# Side-chain recognition between a minibinder and a bacterial cytoplasmic protein

The surface covered by the binder is built almost entirely from helices. It belongs to a bacterial cytoplasmic protein, of which the sequence here may be a single domain, and it mixes aliphatic and aromatic side chains with charged ones. The binder is a helical miniprotein of 89 residues.

Target sequence: MKKRDSELFKPLVETSERYLRDYCDGKQDDDERAKIALRVLSLYRQILKVEKQREQIKAEWKKLITGVAELKKGAKKTPKKKQGKNLRKTQSRCS

Starting binder: MSERAKRTIRQTFAGLGASPAQQSAMIAALENEVRTIESPPETPEEGRQFRAALEAVVARDGDSLSRAELRQAIRDERALDREEGGLPQ

Here is the predicted structure of the unmutated complex.
Amino acid sequence: MKKRDSELFKPLVETSERYLRDYCDGKQDDDERAKIALRVLSLYRQILKVEKQREQIKAEWKKLITGVAELKKGAKKTPKKKQGKNLRKTQSRCS
Amino acid sequence: MSERAKRTIRQTFAGLGASPAQQSAMIAALENEVRTIESPPETPEEGRQFRAALEAVVARDGDSLSRAELRQAIRDERALDREEGGLPQ
């Protein structure tokens, strides 16, 4: 099973969060590094939002696929409609 | 995602010490999220929203912020990350 994409970012996000905490506490004062760390947090938040939306969409898609599979099971062994050749038993005769 | 956004994201990760391989893996993960959202059954609107959010993040120009403004932006972002369940409490 594939790792969630957000898990790839967790170590970098944790490092960034620690730096930003120390920066706001006055223990660190590198503004450029703080800007970089801030950007990492923003990116992480966007990834988490998309992962949540994706799980909701997958659940809805799975319900549709399951419903189609149930219809196919009920009709799966239905032979090719021989009635297709007799489709409009009255229609063809009227022409 | 735009090539400008990819360059900015790559530079951002490099600034925190990510190797080129890590940078590439993280870019690929972001592109995969966009691609997944834009594919059926996902709606194109969700894909557009994610792309717009990524572009907004990379366009954020912290270089023009004063130190006080930068601190406020950091406090705001950290609060959102905790609220949205991004980091352990």
């Amino acid at each position: 099973m594939k790792k969630r994409d957000s898990e790839l970012f967790k170590p970098l996000v944790e490092t960034s969060e620690r730096y930003l905490r120390d920066y706001c506490d006055g223990k660190q004062d590198d503004d450029e590094r703080a800007k970089i760390a801030l950007r990492v947090l923003s990116l992480y938040r966007q990834i988490l939002k998309v992962e949540k939306q994706r799980e909701q969409i997958k659940a809805e898609w799975k319900k549709l696929i399951t419903g189609v599979a149930e219809l196919k099971k009920g009709a799966k062994k239905t032979p090719k409609k021989k009635q297709g050749k007799n489709l409009r038993k009255t229609q063809s005769r009227c022409s | 995602m735009s090539e400008r956004a990819k360059r900015t994201i790559r530079q951002t990760f490099a600034g925190l010490g990510a190797s080129p391989a890590q940078q590439s893996a993280m870019i690929a993960a972001l592109e995969n999220e966009v691609r997944t959202i834009e594919s059926p059954p996902e709606t194109p609107e969700e894909g557009r929203q994610f792309r717009a959010a990524l572009e907004a993040v990379v366009a954020r120009d912290g270089d023009s912020l004063s130190r006080a403004e930068l601190r406020q932006a950091i406090r705001d972002e950290r609060a959102l990350d905790r609220e949205e369940g991004g980091l352990p409490q």

All structures and outcomes described here are computed by a model, and none has been measured. Each variant is made from the best design so far, called the reference, and is compared with it. Edits always refer to the binder. The first reference is the starting binder, which has no reliable modelled position on the target.

## Gly15→Trp and Ile74→Trp

Gly15→Trp in helix 1, together with Ile74→Trp in helix 4, comes out behind in the prediction. Both edits add a large indole ring. Neither the starting binder nor this variant can be placed with confidence, so contacts offer no explanation and the effects cannot be separated. Both edits are dropped.

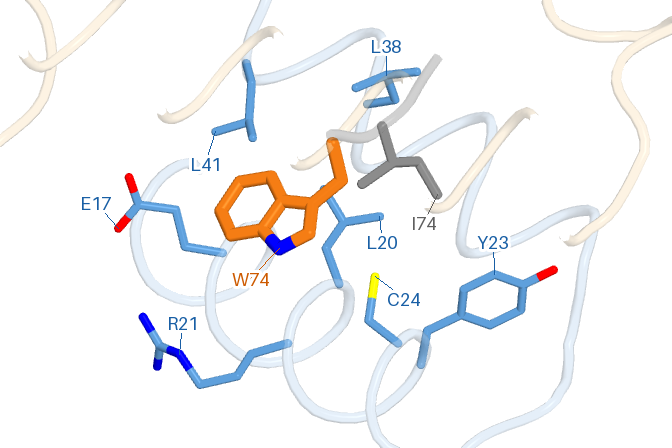
Ile74→Trp, with the old side chain in gray, the new one in orange, and target residues including Leu20, Tyr23, Cys24 and Leu38 in blue. These views use one predicted model apiece and draw its polar contacts as dashes; the description keeps to bonds found in a majority of the models.

## Asp81→Leu

Asp81→Leu in helix 4 is computed to be favorable. The binder now takes up a defined position, with Leu81 against target Leu41, Tyr44 and Arg45. Leucine probably suits this site because it can cover nonpolar surface, including the hydrocarbon stem of the arginine, whereas a carboxylate is costly to remove from water. This variant becomes the reference.

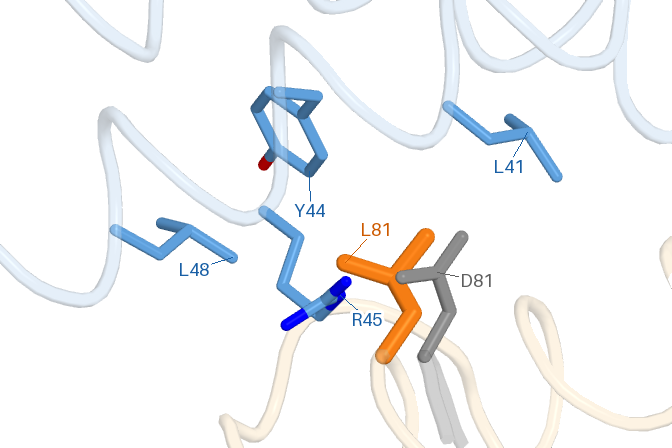
Asp81→Leu beside target Leu41, Tyr44, Arg45 and Leu48.

## Glu77→Tyr

With Glu77→Tyr, also in helix 4, the design comes out far behind in the prediction. Glu77 lies against target Leu38 and Leu41, hydrogen-bonds to Ser42 and forms a salt bridge with Arg45. With tyrosine, the binder loses its defined position. A rigid ring may be too bulky for this closely fitted site, and glutamate stays.

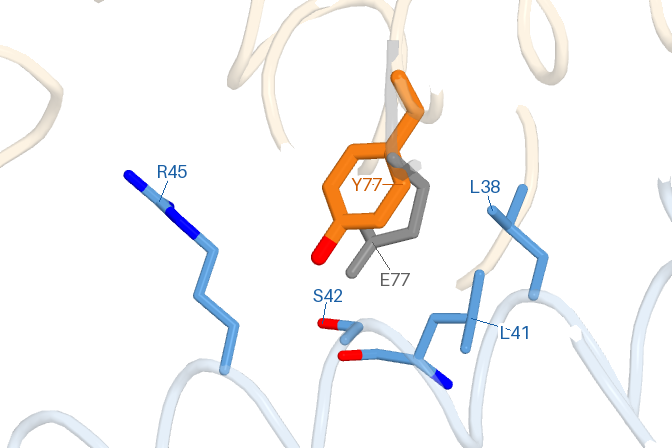
Glu77→Tyr with target Leu38, Leu41, Ser42 and Arg45.

## Thr12→Glu

The helix 1 edit Thr12→Glu is computed to be unfavorable. Threonine touches and hydrogen-bonds to target Arg39, while glutamate forms a salt bridge with it and meets Ile36. Elsewhere, binder Met26, Leu30 and Glu33 lose their respective contacts with target Leu12, Phe9 and Asp5. The new ion pair seems to come at the expense of packing along helix 2, so threonine is retained.

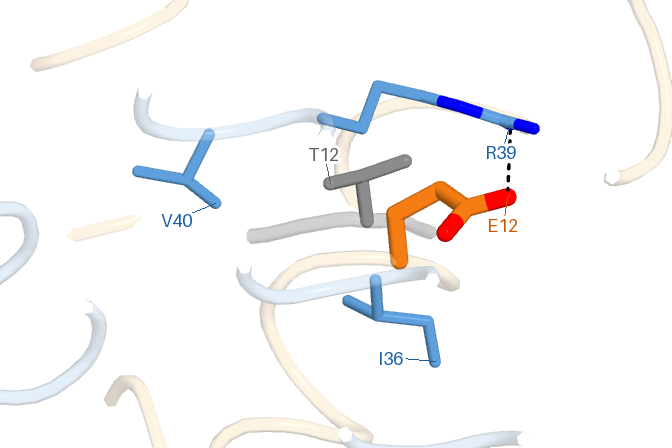
Thr12→Glu near target Ile36, Arg39 and Val40.

## Leu30→His and Glu42→Asp

The variant combining Leu30→His in helix 2 with Glu42→Asp in a loop comes out behind in the prediction. In the reference, Leu30 rests on target Phe9 and Ile47, and Glu42 on target Ile57. The variant has no dependable placement and is set aside. A polar imidazole on a hydrophobic patch is a plausible cause, although the shorter loop side chain could also contribute.

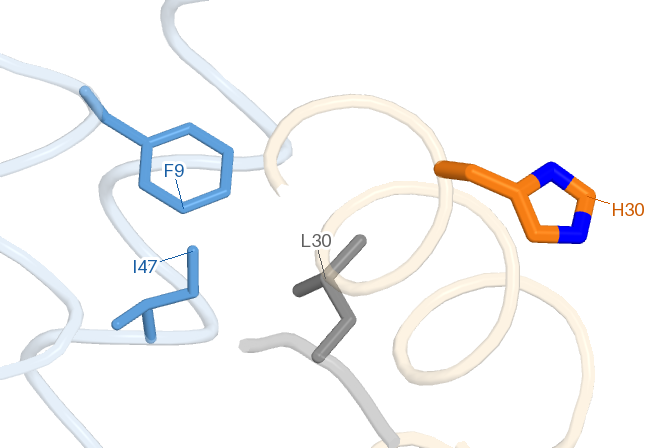
Leu30→His by target Phe9 and Ile47, with the variant superimposed on the reference's pose.

## Leu70→Asp

Leu70→Asp in helix 4 is computed to be strongly unfavorable. Leucine contacts target Tyr23 and Lys35, and with aspartate the model finds no convincing arrangement of the complex. Although a lysine might seem to invite an acid, this site appears to depend on nonpolar contact with the tyrosine ring and the lysine's methylene chain. Leu70 remains.

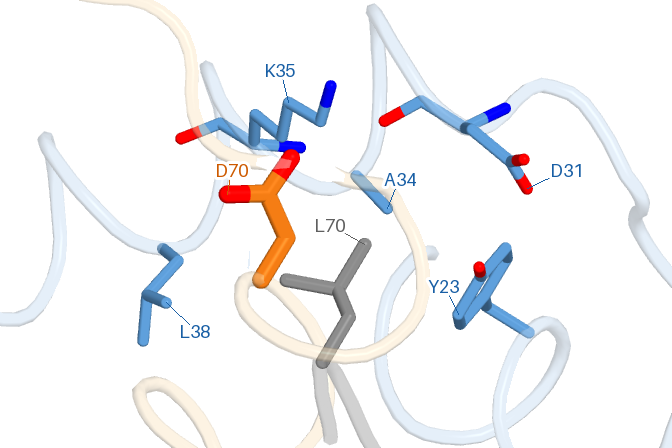
Leu70→Asp, overlaid on the reference's pose, with target residues including Tyr23, Asp31 and Lys35.

## Ala73→Tyr

The Ala73→Tyr variant comes out far behind in the prediction. Ala73, in helix 4, only grazes target Leu38, yet tyrosine here leaves the binder without a settled position. A light contact need not mean spare room: the methyl group may be what lets the helix approach closely. Alanine is kept.

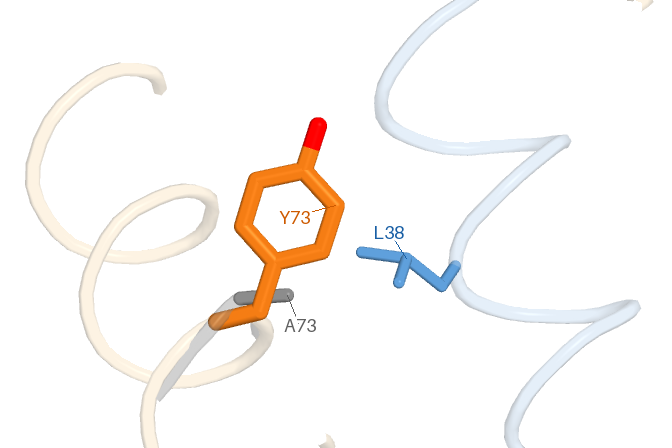
Ala73→Tyr next to target Leu38.

## Ile37→Leu and Arg78→Leu

Together, Ile37→Leu in helix 2 and Arg78→Leu in helix 4 come out far ahead in the prediction. Residue 37 touches target Val50 both before and after. Arg78 forms a salt bridge with target Glu17 but also sits near the like charge of Arg21, whereas Leu78 lies against target Leu41. Binder Gly15 gains a backbone hydrogen bond to target Arg33, and binder Leu16 and Glu33 reach target Ala37 and Ile47, respectively.

Exchanging mixed electrostatics for hydrophobic contact is a reasonable explanation, but neither edit is tested alone. Both pass into the new reference.

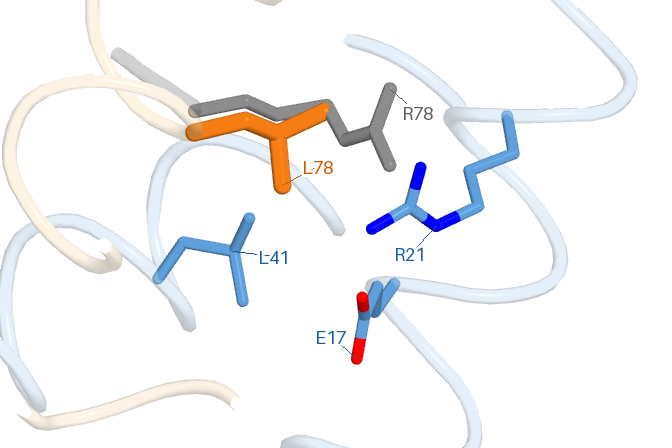
Arg78→Leu with target Glu17, Arg21 and Leu41.

## Leu81→Tyr

Leu81→Tyr is computed to be highly unfavorable. Tyrosine keeps leucine's contacts with target Leu41, Tyr44 and Arg45 and extends to Val13 and Glu17. Other contacts appear too, but in helix 1, binder Thr12, Gly15 and Leu16 lose their links to target Ile36, Arg33 and Ala37, respectively. The larger ring may shift the whole binder, so that added local contact gives a poorer overall fit. The reference keeps leucine.

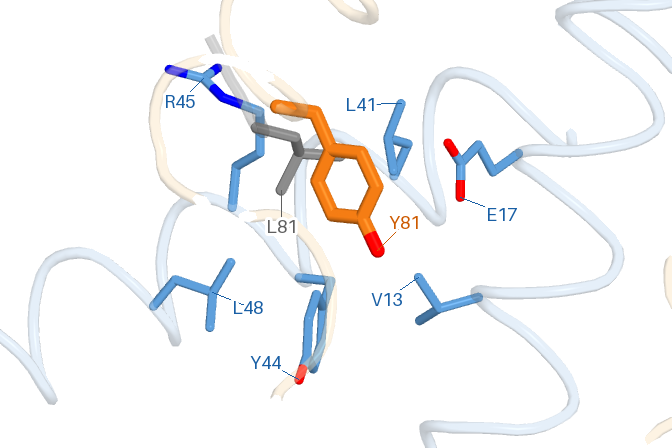
Leu81→Tyr among target residues including Val13, Glu17, Leu41, Tyr44 and Arg45.

## Arg60→Trp

The loop edit Arg60→Trp comes out behind in the prediction. Arginine only brushes target Arg39 and Ser42, while tryptophan lies on target Lys35 and Leu38 and makes a backbone hydrogen bond to Arg39. Despite further polar contacts elsewhere, binder Thr12, Asn32 and Glu33 part from target Ile36, Asp5 and Ile47, respectively. These losses may outweigh the gains, and the edit is not carried forward.

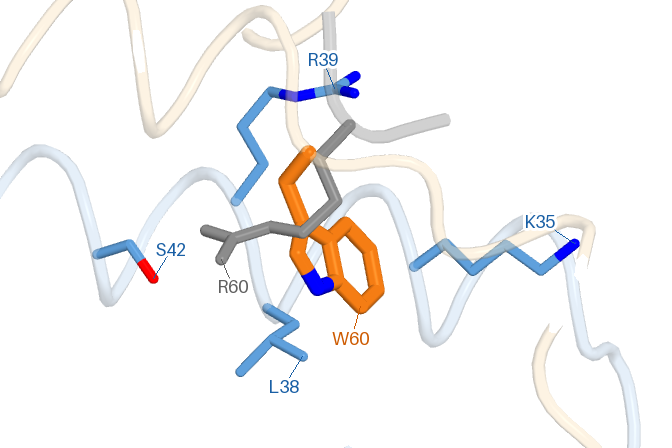
Arg60→Trp alongside target Lys35, Leu38, Arg39 and Ser42.

## Glu33→Trp and Ile74→Met

Pairing Glu33→Trp in helix 2 with Ile74→Met in helix 4 is computed to be strongly unfavorable. Tryptophan removes a negative charge near target Asp5 and Glu51 and hydrogen-bonds to Asp5, but gives up the salt bridge with Arg54. Methionine keeps isoleucine's contacts with target Leu20 and Tyr23 while exchanging Cys24 and Leu38 for Ala34. The bulky indole, the lost ion pair or the more flexible methionine could each be responsible. Neither edit is kept.

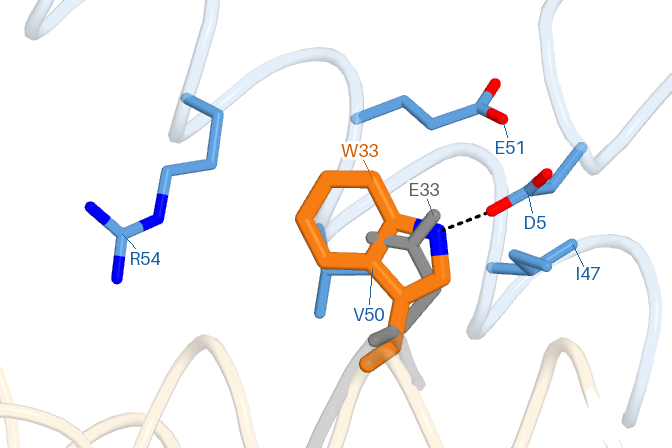
Glu33→Trp with target Asp5, Ile47, Val50, Glu51 and Arg54.

## Pro40→Asp

Pro40→Asp, in the loop after helix 2, comes out ahead in the prediction. Neither residue makes a lasting contact with the target, so the effect is presumably indirect, perhaps through a less constrained backbone. Binder Ala29 gains contact with target Phe9, and binder Glu33 leaves the like charge of target Asp5 and hydrogen-bonds to the backbone of Met1. Binder Thr12 and Asn32 lose their links to target Ile36 and Asp5. This variant is the new reference.

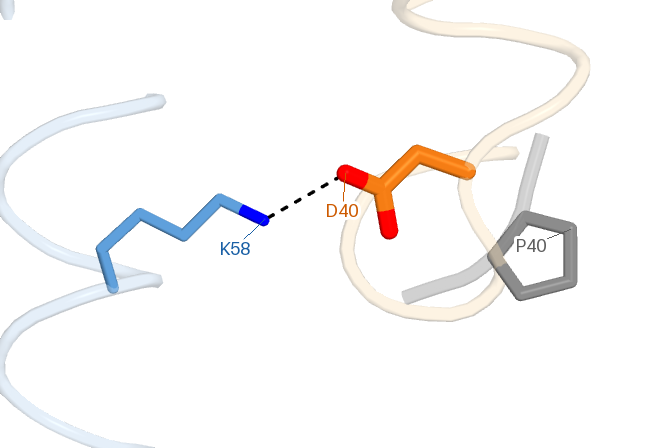
Pro40→Asp shown with target Lys58.

## Glu77→Val

Glu77→Val comes out about level with the reference in the prediction. Valine preserves contact with target Leu38 and Leu41 but no longer reaches Ser42 or Arg45. The salt bridge therefore looks dispensable, which supports bulk as the likelier difficulty with tyrosine at this position. With nothing gained, Glu77 stays.

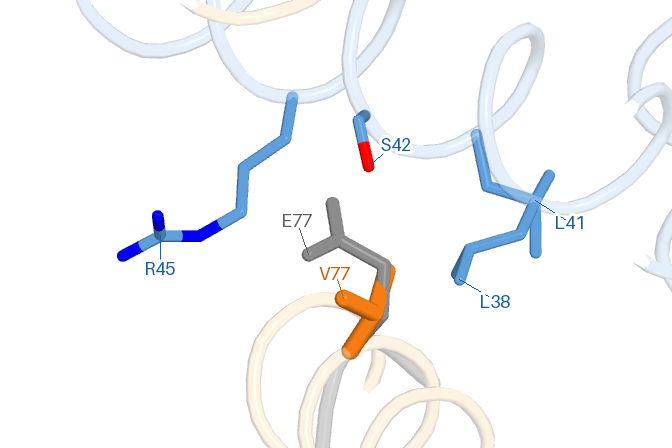
Glu77→Val beside target Leu38, Leu41, Ser42 and Arg45.

## Val58→Ala

In helix 3, Val58→Ala is computed to be roughly neutral. Valine makes only glancing contact with target Arg39 and Leu43, and alanine just skims Arg39. Binder Val57 gains contact with that arginine, and binder Thr12 returns to target Ile36. The side chain at position 58 seems peripheral, and the reference is unchanged.

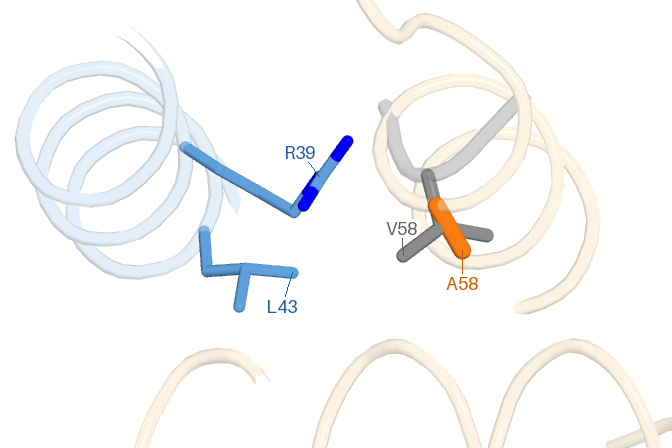
Val58→Ala near target Arg39 and Leu43.

## Glu46→Gln and Arg71→Tyr

The prediction is essentially unchanged by Glu46→Gln in helix 3 combined with Arg71→Tyr in helix 4. Glutamine, similar in shape to glutamate, keeps the contacts with target Gln53 and Ile57. Tyrosine retains arginine's contact with target Cys24 but not Tyr23. Binder Glu77 gains a hydrogen bond to target Ser42, while binder Asp63 loses its salt bridge with target Lys35. These changes may offset one another, and the pair is not adopted.

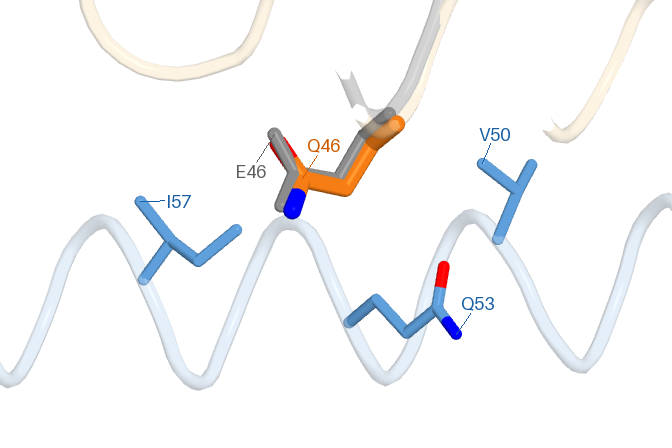
Glu46→Gln with target Val50, Gln53 and Ile57.

## Ala29→Met

Ala29→Met in helix 2 is computed to be unfavorable. Alanine sits against target Asp5 and Phe9, and methionine keeps both while also reaching Met1. Binder Arg60 and Leu81 add contacts with target Ser42 and Tyr44. These gains do not explain the outcome, though confining a long, flexible side chain may carry a cost. Alanine remains.

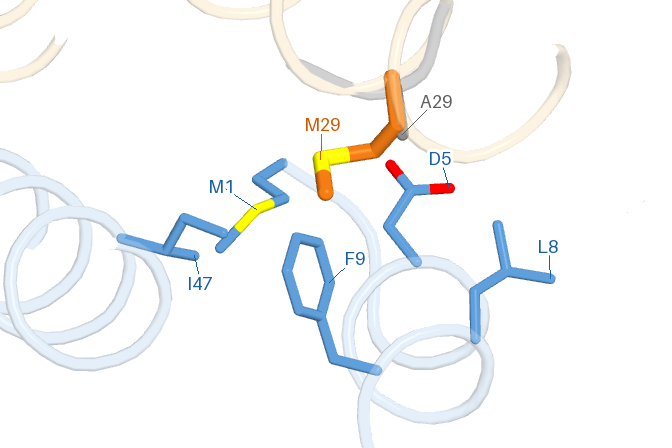
Ala29→Met among target Met1, Asp5, Leu8, Phe9 and Ile47.

## The resulting design

The best design of the series carries Ile37→Leu, Pro40→Asp, Arg78→Leu and Asp81→Leu. It comes out far ahead of the starting binder in the prediction, and its interface is modelled with confidence.

Final binder: MSERAKRTIRQTFAGLGASPAQQSAMIAALENEVRTLESDPETPEEGRQFRAALEAVVARDGDSLSRAELRQAIRDELALLREEGGLPQ

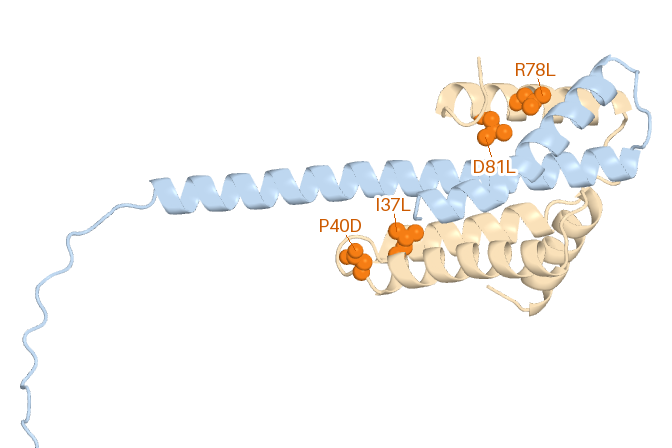
The whole final complex, with the target in pale blue, the binder in pale orange and the side chains that differ from the start as orange spheres.

## What this target wants from a binder

The predictions favor a stripe of medium-sized aliphatic side chains along binder helix 4. Leu70 and Ile74 cover the area around target Tyr23, while Leu78 and Leu81 converge on target Leu41. The evidence is most direct for leucine at binder positions 70 and 81, since Leu78 is tested only together with Leu37. Within this stripe, alanine suits position 73, and position 77 accepts either glutamate or valine.

Binder Phe13, Leu16, Met26, Leu30, Leu37 and Phe50 extend the modelled hydrophobic contact across target Phe9, Leu12, Leu43, Ile47 and Val50, although most are not varied here. Around them, the predictions favor threonine at binder position 12, hydrogen-bonded to target Arg39, alanine at 29, and aspartate over proline at 40.

The changes to avoid, according to the predictions, are aspartate at binder positions 70 and 81, tyrosine at 73, 77 and 81, and tryptophan at 60. An added salt bridge or a longer reach is no assurance of improvement. The favored side chains fit their own site while leaving the rest of the interface in place.